Q: The target is a putative quinol monooxygenase from Acidocella sp.: MAQSEQIHVFAILIAQPGKEQILRDALLAMIEPTKKEPGCISYMIHQDQKNPAAFYFFEIYKDQAATDFHMGSPYLAALVDEVGPILTAPPVIAQTKLIGGS
The starting nanobody is: QVQLVESGGGLVQTGDSLRLSCAASGRTSSINTMGWFRQAPGKERELVAAISGSGDLTYYADFAKGRFTISRDNAKNMLYLRMSSLKPEDTAVYYCAAIDYSLSGNRLPVFKYWGQGTQVTVSS

Folding the sequences together gives this model.
């Protein structure tokens, strides 16, 4: 029952040429405040093996309220403001429900 | 359909304190995170501080930590910035800004609404 309420969030951010390390450091700084959130179950940041400018998030929140808590956080707003100018395009983000797996 | 109006700016001396206010009107129920930005002549606009919709979480830029306090009063639709130990480097136009972000949407929070700004000048 608890897992059926969980929200799985995926996001993609791609750095402009030469901005890869700046983006990487800014994204990693999100881990500390996010893991303190009472409803954050998992917060994973990945770098593409073939394109080091591409970063992928996989996040799990216990329910919609926990997801909204993260999305309304001032440190996420600060991150978006800081890194927006160094991305190649607007970030891609999706809030999803798990529908299957093994 | 949200209007933000700043007040409380002015000329002060180094070491003084100053409190900025921002009144929100219109469809204020759509406002979530609010923040203060500043822009000095010839410089890019920079985030000073931000506060969550509930008021429970805050964020401060490094230069603001320990000197500035952001707060909000949701019953009055007001945002505040108390600035203490002011320095000439704090001279700037200060802007109130707000995020209109659907909590169920597939969008990251972006500051959409902006006030016209209030001038703060700190003399040596």
């Amino acid at each position: 029952m608890a897992q059926s309420e969980q929200i799985h969030v995926f996001a993609i951010l791609i750095a402009q040429p030469g901005k890869e390390q700046i983006l990487r450091d800014a994204l990693l700084a999100m881990i500390e405040p996010t893991k303190k959130e009472p409803g954050c179950i998992s917060y994973m940041i990945h770098q593409d093996q073939k394109n080091p400018a591409a970063f992928y998030f996989f996040e799990i929140y216990k329910d919609q309220a926990a997801t909204d808590f993260h999305m309304g956080s001032p440190y996420l707003a600060a991150l978006v403001d800081e890194v927006g100018p160094i991305l190649t395009a607007p970030p891609v983000i999706a809030q999803t429900k798990l529908i299957g797996g093994s | 359909q949200v209007q933000l109006v700043e007040s409380g700016g002015g000329l002060v001396q180094t070491g003084d304190s100053l409190r900025l206010s921002c009144a929100a009107s219109g469809r204020t129920s759509s406002i979530n995170t609010m923040g203060w930005f500043r822009q000095a002549p010839g410089k890019e606009r920079e985030l000073v501080a931000a506060i969550s919709g509930s008021g429970d979480l805050t964020y401060y830029a490094d230069f603001a930590k320990g000197r500035f306090t952001i707060s909000r009063d949701n019953a009055k639709n007001m945002l505040y910035l108390r600035m203490s130990s002011l320095k000439p480097e704090d001279t700037a136009v200060y802007y109130c800004a707000a995020i209109d972000y659907s909590l169920s949407g597939n969008r990251l929070p972006v500051f959409k609404y902006w006030g016209q700004g209030t001038q703060v000048t700190v003399s040596s």

A: Every structure and binding effect described here comes from prediction, not from laboratory testing.

Q: Numbering the nanobody sequentially, which way does affinity move with p.Asp100Arg, p.Gly105Asn and p.Val110Thr?

A: Upward, as predicted. Within CDR3, Asn105 keeps glycine's hydrogen-bonding partner, target Gln95, and adds packing against it. That may help, though binder Asn106 loses its own bond there and binder Thr33 leaves target Pro74. Positions 100 and 110 contribute little contact either way. This becomes the parent.

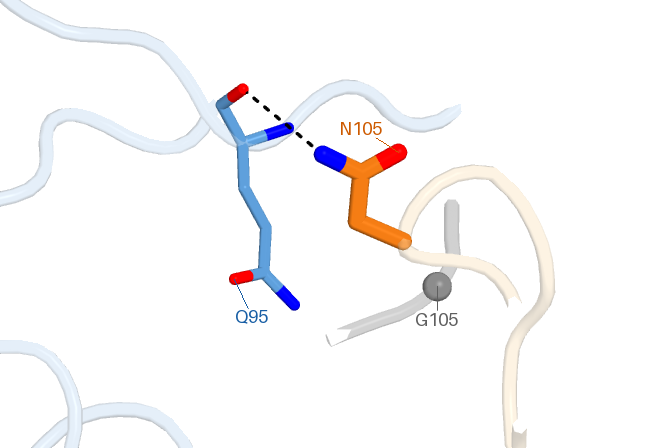
p.Gly105Asn beside target Gln95, with the old residue gray, the new orange and the target blue. Only one of the repeated predictions is pictured each time, with dashes for its possible hydrogen bonds; the text follows the consensus of the predictions, so the two can differ.

Q: What do p.Thr58Trp, p.Asn105His and p.Leu108Arg do to the strength of the complex?

A: They weaken it greatly in the prediction, leaving no reliable pose. Binder Leu108 lies against target Leu76, Val80, Pro91 and Ile93, a greasy patch that probably suits charged arginine poorly, though the other swaps may contribute.

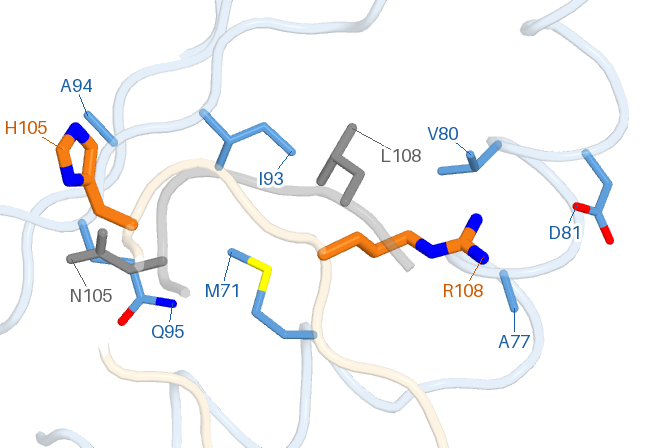
p.Leu108Arg and p.Asn105His near target Val80, Ile93 and Gln95.

Q: How would p.Asn32Gln, p.Asn105His and p.Pro109Tyr change the interaction?

A: They would be expected to weaken it. The nanobody docks differently: His105 loses target Gln95, and Tyr109 meets target Pro90 instead of proline's partners, Leu76 and Val80. In CDR1, Gln32 only brushes target Asp68.

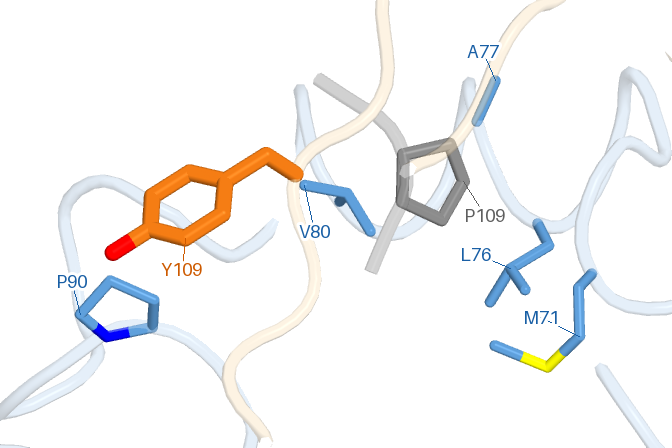
p.Pro109Tyr with target Leu76, Val80 and Pro90.

Q: Where does affinity go with p.Leu57Val, p.Thr58Ile and p.Phe111Met?

A: Sharply downward, with no dependable pose predicted. In the parent, CDR2's Leu57 rests on target Phe69 and Pro74, and CDR3's Phe111 on target Ala77. Shorter valine may not reach as leucine does.

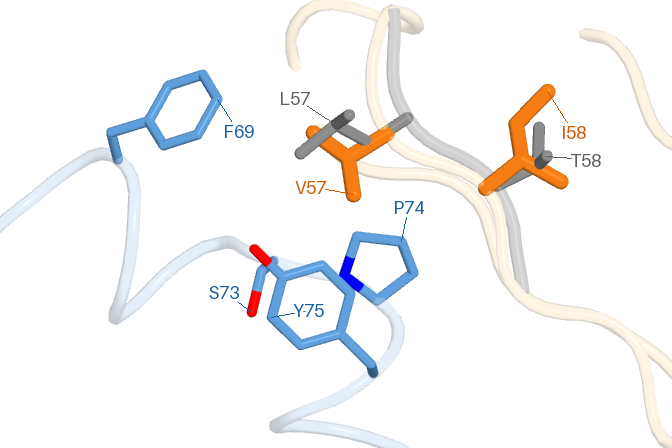
p.Leu57Val and p.Thr58Ile overlaid on the parent's pose, near target Phe69 and Pro74.

Q: What do p.Ile51Tyr, p.Tyr59Ile and p.Asn105Ile do to the complex?

A: They weaken it severely, and no convincing pose is predicted. Binder Tyr59 covers the target's helical Pro74, Tyr75 and Ala78. Isoleucine lacks that broad ring, and at 105 it lacks a hydrogen-bonding side chain. Either loss could matter.

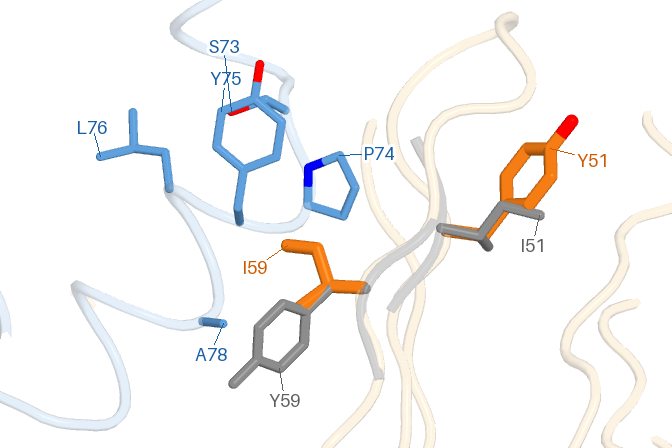
p.Tyr59Ile and p.Ile51Tyr overlaid on the parent's pose, near target Pro74, Tyr75 and Ala78.

Q: How would p.Asn32Tyr, p.Leu57Ile and p.Asn106Trp change the interaction?

A: They would greatly weaken predicted binding, with no trustworthy pose. Both binder asparagines only skim the target, at Gly72 and Ile93 respectively, so large rings may crowd it. Isoleucine also reshapes the contact with target Phe69 and Pro74.

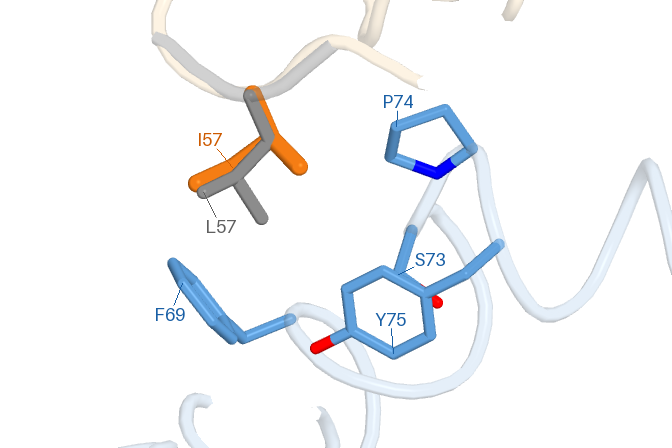
p.Leu57Ile overlaid on the parent's pose, beside target Phe69 and Pro74.

Q: Which direction does affinity take with p.Arg107His, p.Leu108Thr and p.Phe111Met?

A: Far downward in the prediction, without a reliable pose. Small, polar threonine probably cannot cover Leu108's hydrophobic patch on the target. Binder Arg107's light touch on target Ile93 and Phe111's contact with target Ala77 are also at stake.

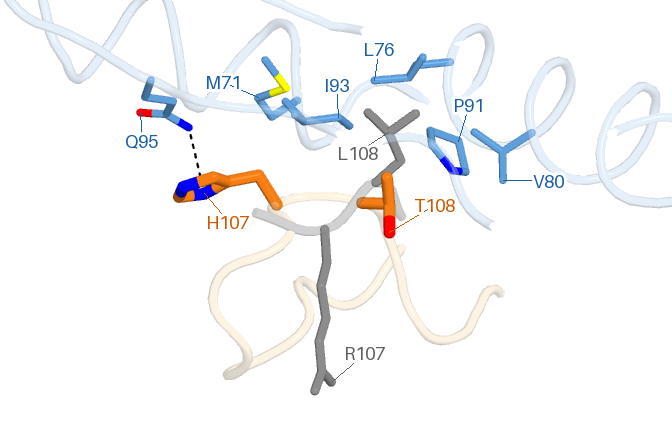
p.Leu108Thr and p.Arg107His near target Leu76, Val80, Pro91 and Ile93.

Q: What do p.Leu57Phe, p.Tyr59Arg and p.Asn106His do to the complex's strength?

A: They cut its predicted strength sharply, and the pose becomes uncertain. Both binder residues flanking target Pro74 change, one gaining bulk and the other charge, which may spoil a close, largely nonpolar fit.

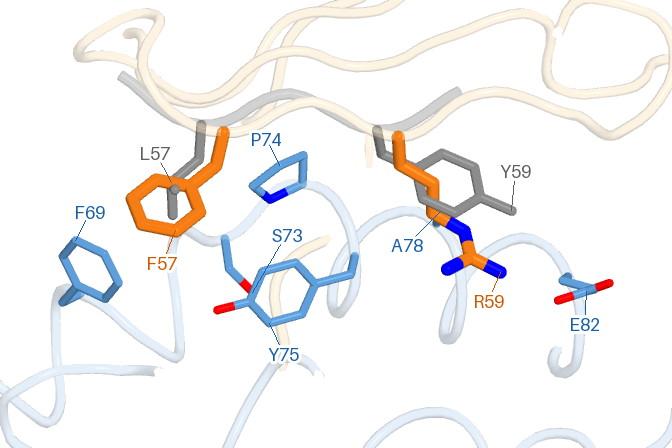
p.Leu57Phe and p.Tyr59Arg near target Phe69, Pro74 and Tyr75.

Q: How would p.Leu57Gln, p.Asn105Tyr and p.Pro109Asp affect the interaction?

A: They would be expected to weaken it greatly; no credible pose emerges. Polar groups replace the binder's nonpolar contacts with target Phe69, Pro74, Leu76 and Val80, while a bulky ring replaces Gln95's partner. The causes cannot be separated.

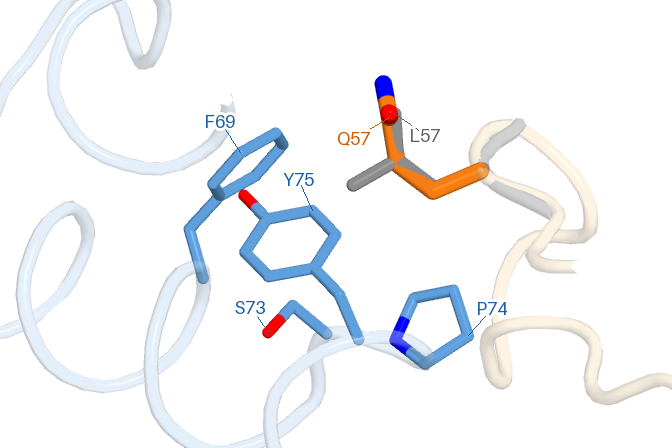
p.Leu57Gln overlaid on the parent's pose, beside target Phe69 and Pro74.

Q: Which way does affinity move with p.Thr33Val, p.Ser52Asn and p.Tyr101Leu?

A: Upward, by prediction. In CDR1, Val33 trades threonine's hydrogen bond to the backbone of target Gly72 for packing against Gly72 and Ala77. Binder Asn52 sits more firmly on target Pro74, and Leu101 grazes target Met71 and Gly72, where tyrosine had no lasting contact. Together they may fit this helical surface better. This is the new parent.

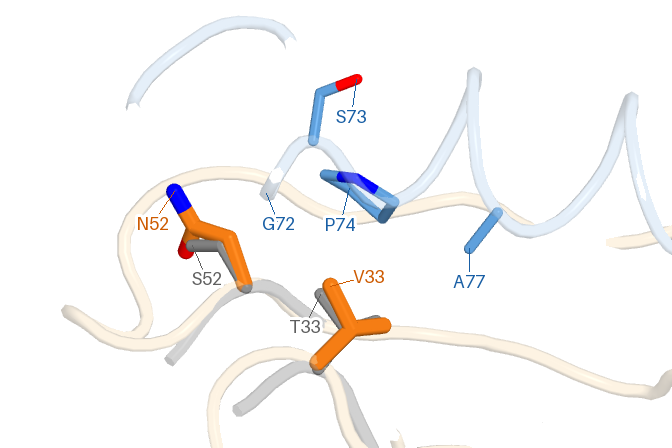
p.Thr33Val and p.Ser52Asn with target Gly72, Pro74 and Ala77.

Q: What do p.Thr58Val, p.Leu101Phe and p.Pro109Glu do to the complex?

A: They weaken it in the prediction. Binder Phe101 presses on target Asp68, Met71 and Gly72, but Glu109 loses target Leu76 and Val80. The pose shifts, and framework Phe37 and Leu47 exchange target Asp81 and Ala78 for Pro74 and Tyr75. The new contacts apparently do not compensate.

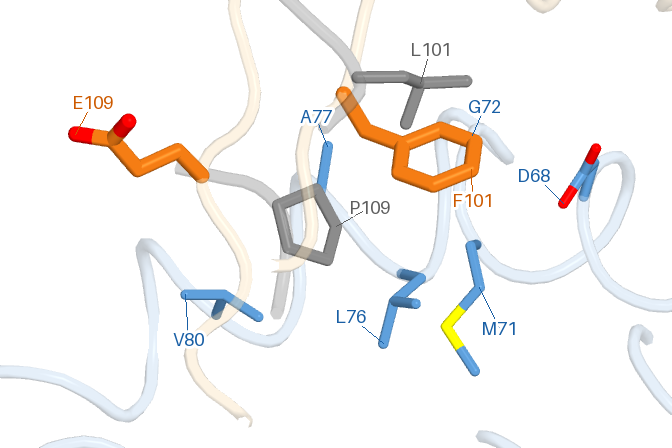
p.Leu101Phe and p.Pro109Glu near target Met71, Gly72, Leu76 and Val80.

Q: How would p.Ile51Val, p.Asn52Ser and p.Asn106Gly change the interaction?

A: They would weaken predicted binding drastically, leaving no dependable pose. Serine gives up asparagine's packing on target Pro74, but earlier parents docked with serine there. Glycine may loosen CDR3; the light contacts at binder positions 51 and 106 explain little.

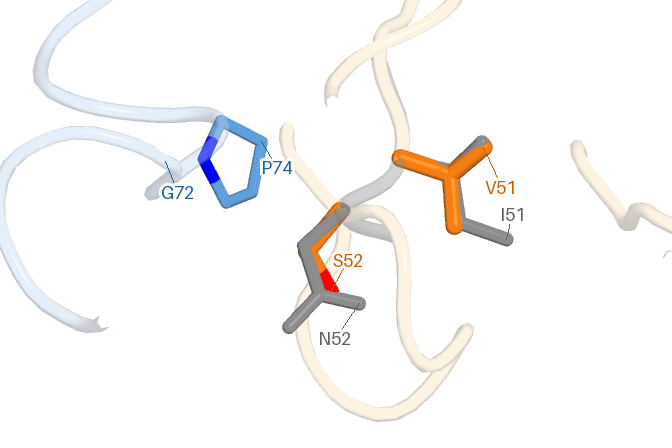
p.Asn52Ser and p.Ile51Val overlaid on the parent's pose, near target Gly72 and Pro74.

Q: Where does affinity go with p.Leu57Gln, p.Thr58Tyr and p.Tyr59Phe?

A: Downward, as computed. All three keep their target partners, and binder Val33 gains target Pro74, so contacts alone do not explain it. Polar glutamine may suit target Phe69 and Pro74 less well than leucine.

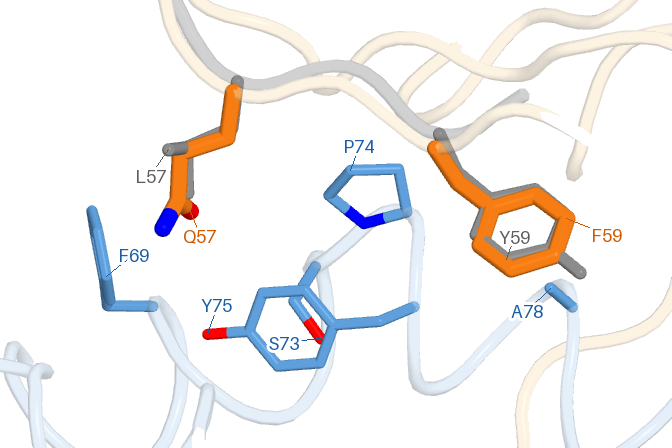
p.Tyr59Phe and p.Leu57Gln against target Phe69, Pro74, Tyr75 and Ala78.

Q: What do p.Ile51Ser, p.Arg107Glu and p.Thr110Tyr do to the complex's strength?

A: Nothing notable is predicted. Binder Tyr110 makes fuller contact with target Val80, while Ser51 and Glu107 stay marginal, the former at target Pro74 and the latter at Met71 and Ile93. These positions seem tolerant in this parent, which stays.

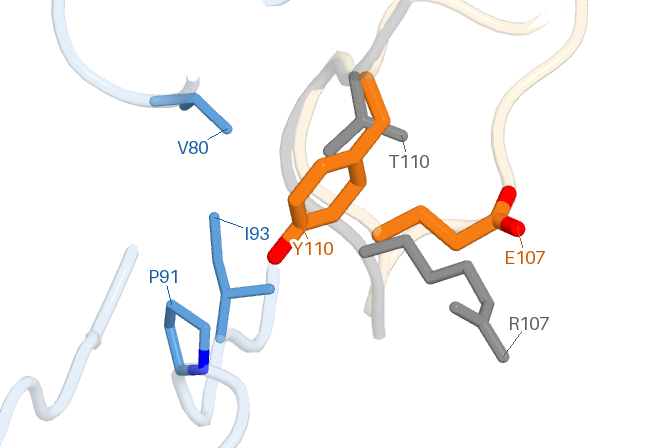
p.Thr110Tyr and p.Arg107Glu near target Val80, Pro91 and Ile93.

Q: How would p.Tyr59Phe, p.Leu101Phe and p.Leu108Tyr change the interaction?

A: They likely wouldn't change predicted binding. Binder Phe59 keeps tyrosine's partners, suggesting the hydroxyl is dispensable. Tyr108 still covers target Val80, Pro91 and Ile93 and adds Leu76, while Phe101 has no lasting contact. The parent stays.

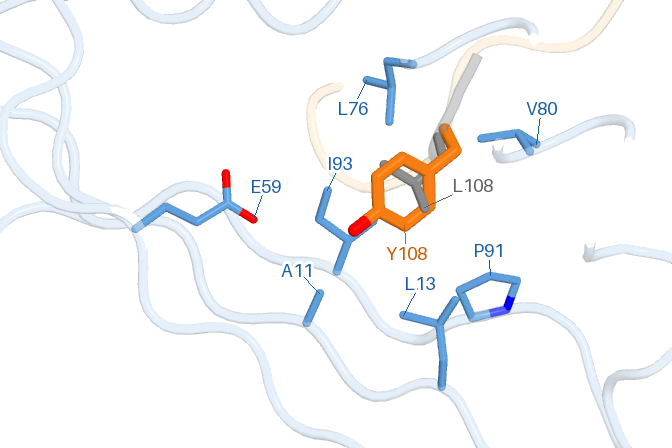
p.Leu108Tyr against target Leu76, Val80, Pro91 and Ile93.

Q: Which direction does affinity take with p.Val33Tyr, p.Leu101Asn and p.Asn106Ile?

A: Steeply downward, with no reliable pose predicted. Binder Val33 sits against the target's small Gly72 and Ala77, where tyrosine may not fit. The other swaps alter only glancing contacts, but could also contribute.

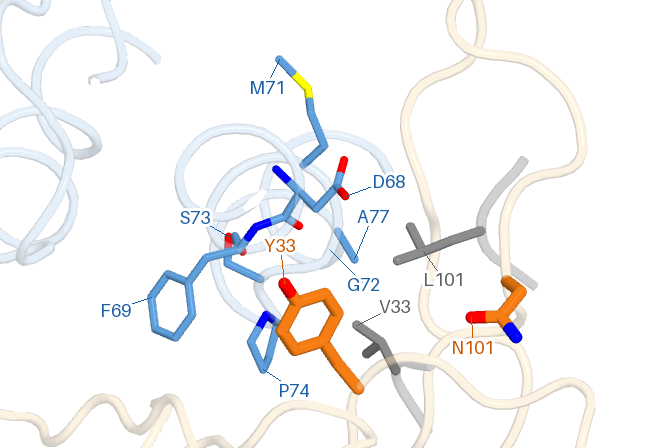
p.Val33Tyr and p.Leu101Asn near target Met71, Gly72 and Ala77.

Q: What do p.Ser104Arg, p.Pro109Ile and p.Phe111Glu do to the complex?

A: They strengthen it in the prediction, although none of the new residues holds a steady target contact. Position 109 releases target Leu76 and Val80, binder positions 99 and 111 release Ala77, and binder Asn52 leaves Pro74. Instead, binder Leu101 settles on target Leu76 and Ala77, and Val33 gains target Pro74. The benefit may come indirectly from CDR3 rearranging. This becomes the parent.

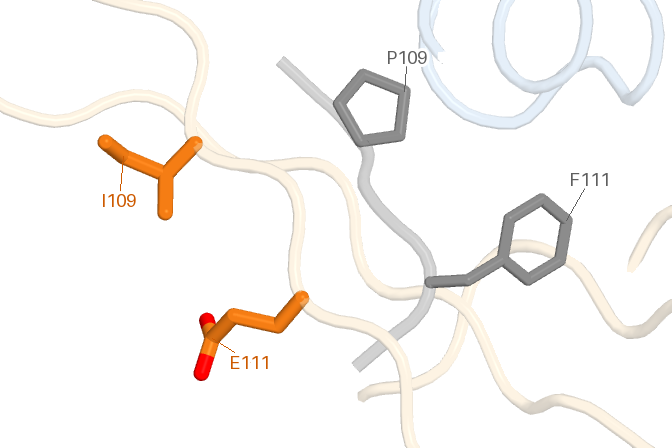
p.Pro109Ile and p.Phe111Glu, with the old binder overlaid on the new pose and no target residue close enough to draw.

Q: Which design is best overall?

A: That one, carrying the swaps from the first, tenth and seventeenth trials. It has a confidently modelled interface and is predicted to bind far better than the start: QVQLVESGGGLVQTGDSLRLSCAASGRTSSINVMGWFRQAPGKERELVAAINGSGDLTYYADFAKGRFTISRDNAKNMLYLRMSSLKPEDTAVYYCAAIRLSLRNNRLITEKYWGQGTQVTVSS

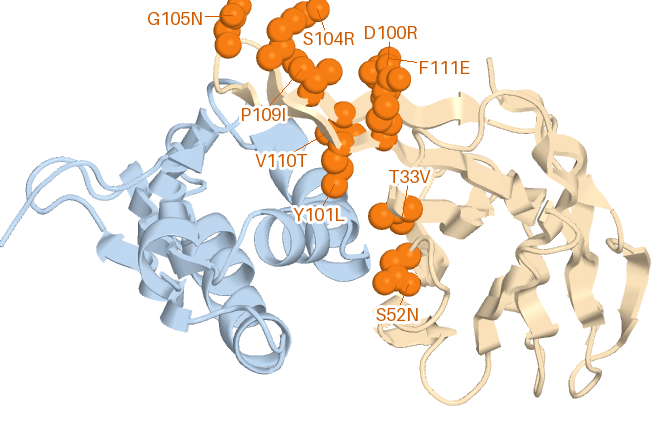
The final complex, with the target pale blue, the binder pale orange and changed side chains as orange spheres.

Q: What does this target want from a binder?

A: The predictions favor mostly nonpolar coverage of its helical surface. Target Pro74 is surrounded by binder Val33, Ala50, Leu57 and Tyr59, favoring something compact at 33, leucine at 57 and an aromatic ring at 59. Binder Leu101 covers target Leu76 and Ala77, and framework Leu47 meets Ala78. Target Asp81 receives packing from binder Phe37 and a salt bridge from Lys112.

At the target's strand and adjoining loop, the predictions favor a large, mainly hydrophobic residue at binder 108, leucine or tyrosine, over target Val80, Pro91 and Ile93. Binder Leu103 covers target Met71, Ile93 and Gln95. Binder Asn106 and Leu108 form backbone hydrogen bonds with target Ile93 and Pro91 respectively, and Arg107 bonds to the backbone of target Pro90.

They disfavor bulk at binder 33, charged or small polar residues at 108, losing the ring at 59, acids at 109, and replacing Leu57, Asn105 or Asn106. Because swaps always come in groups, each warning is an inference.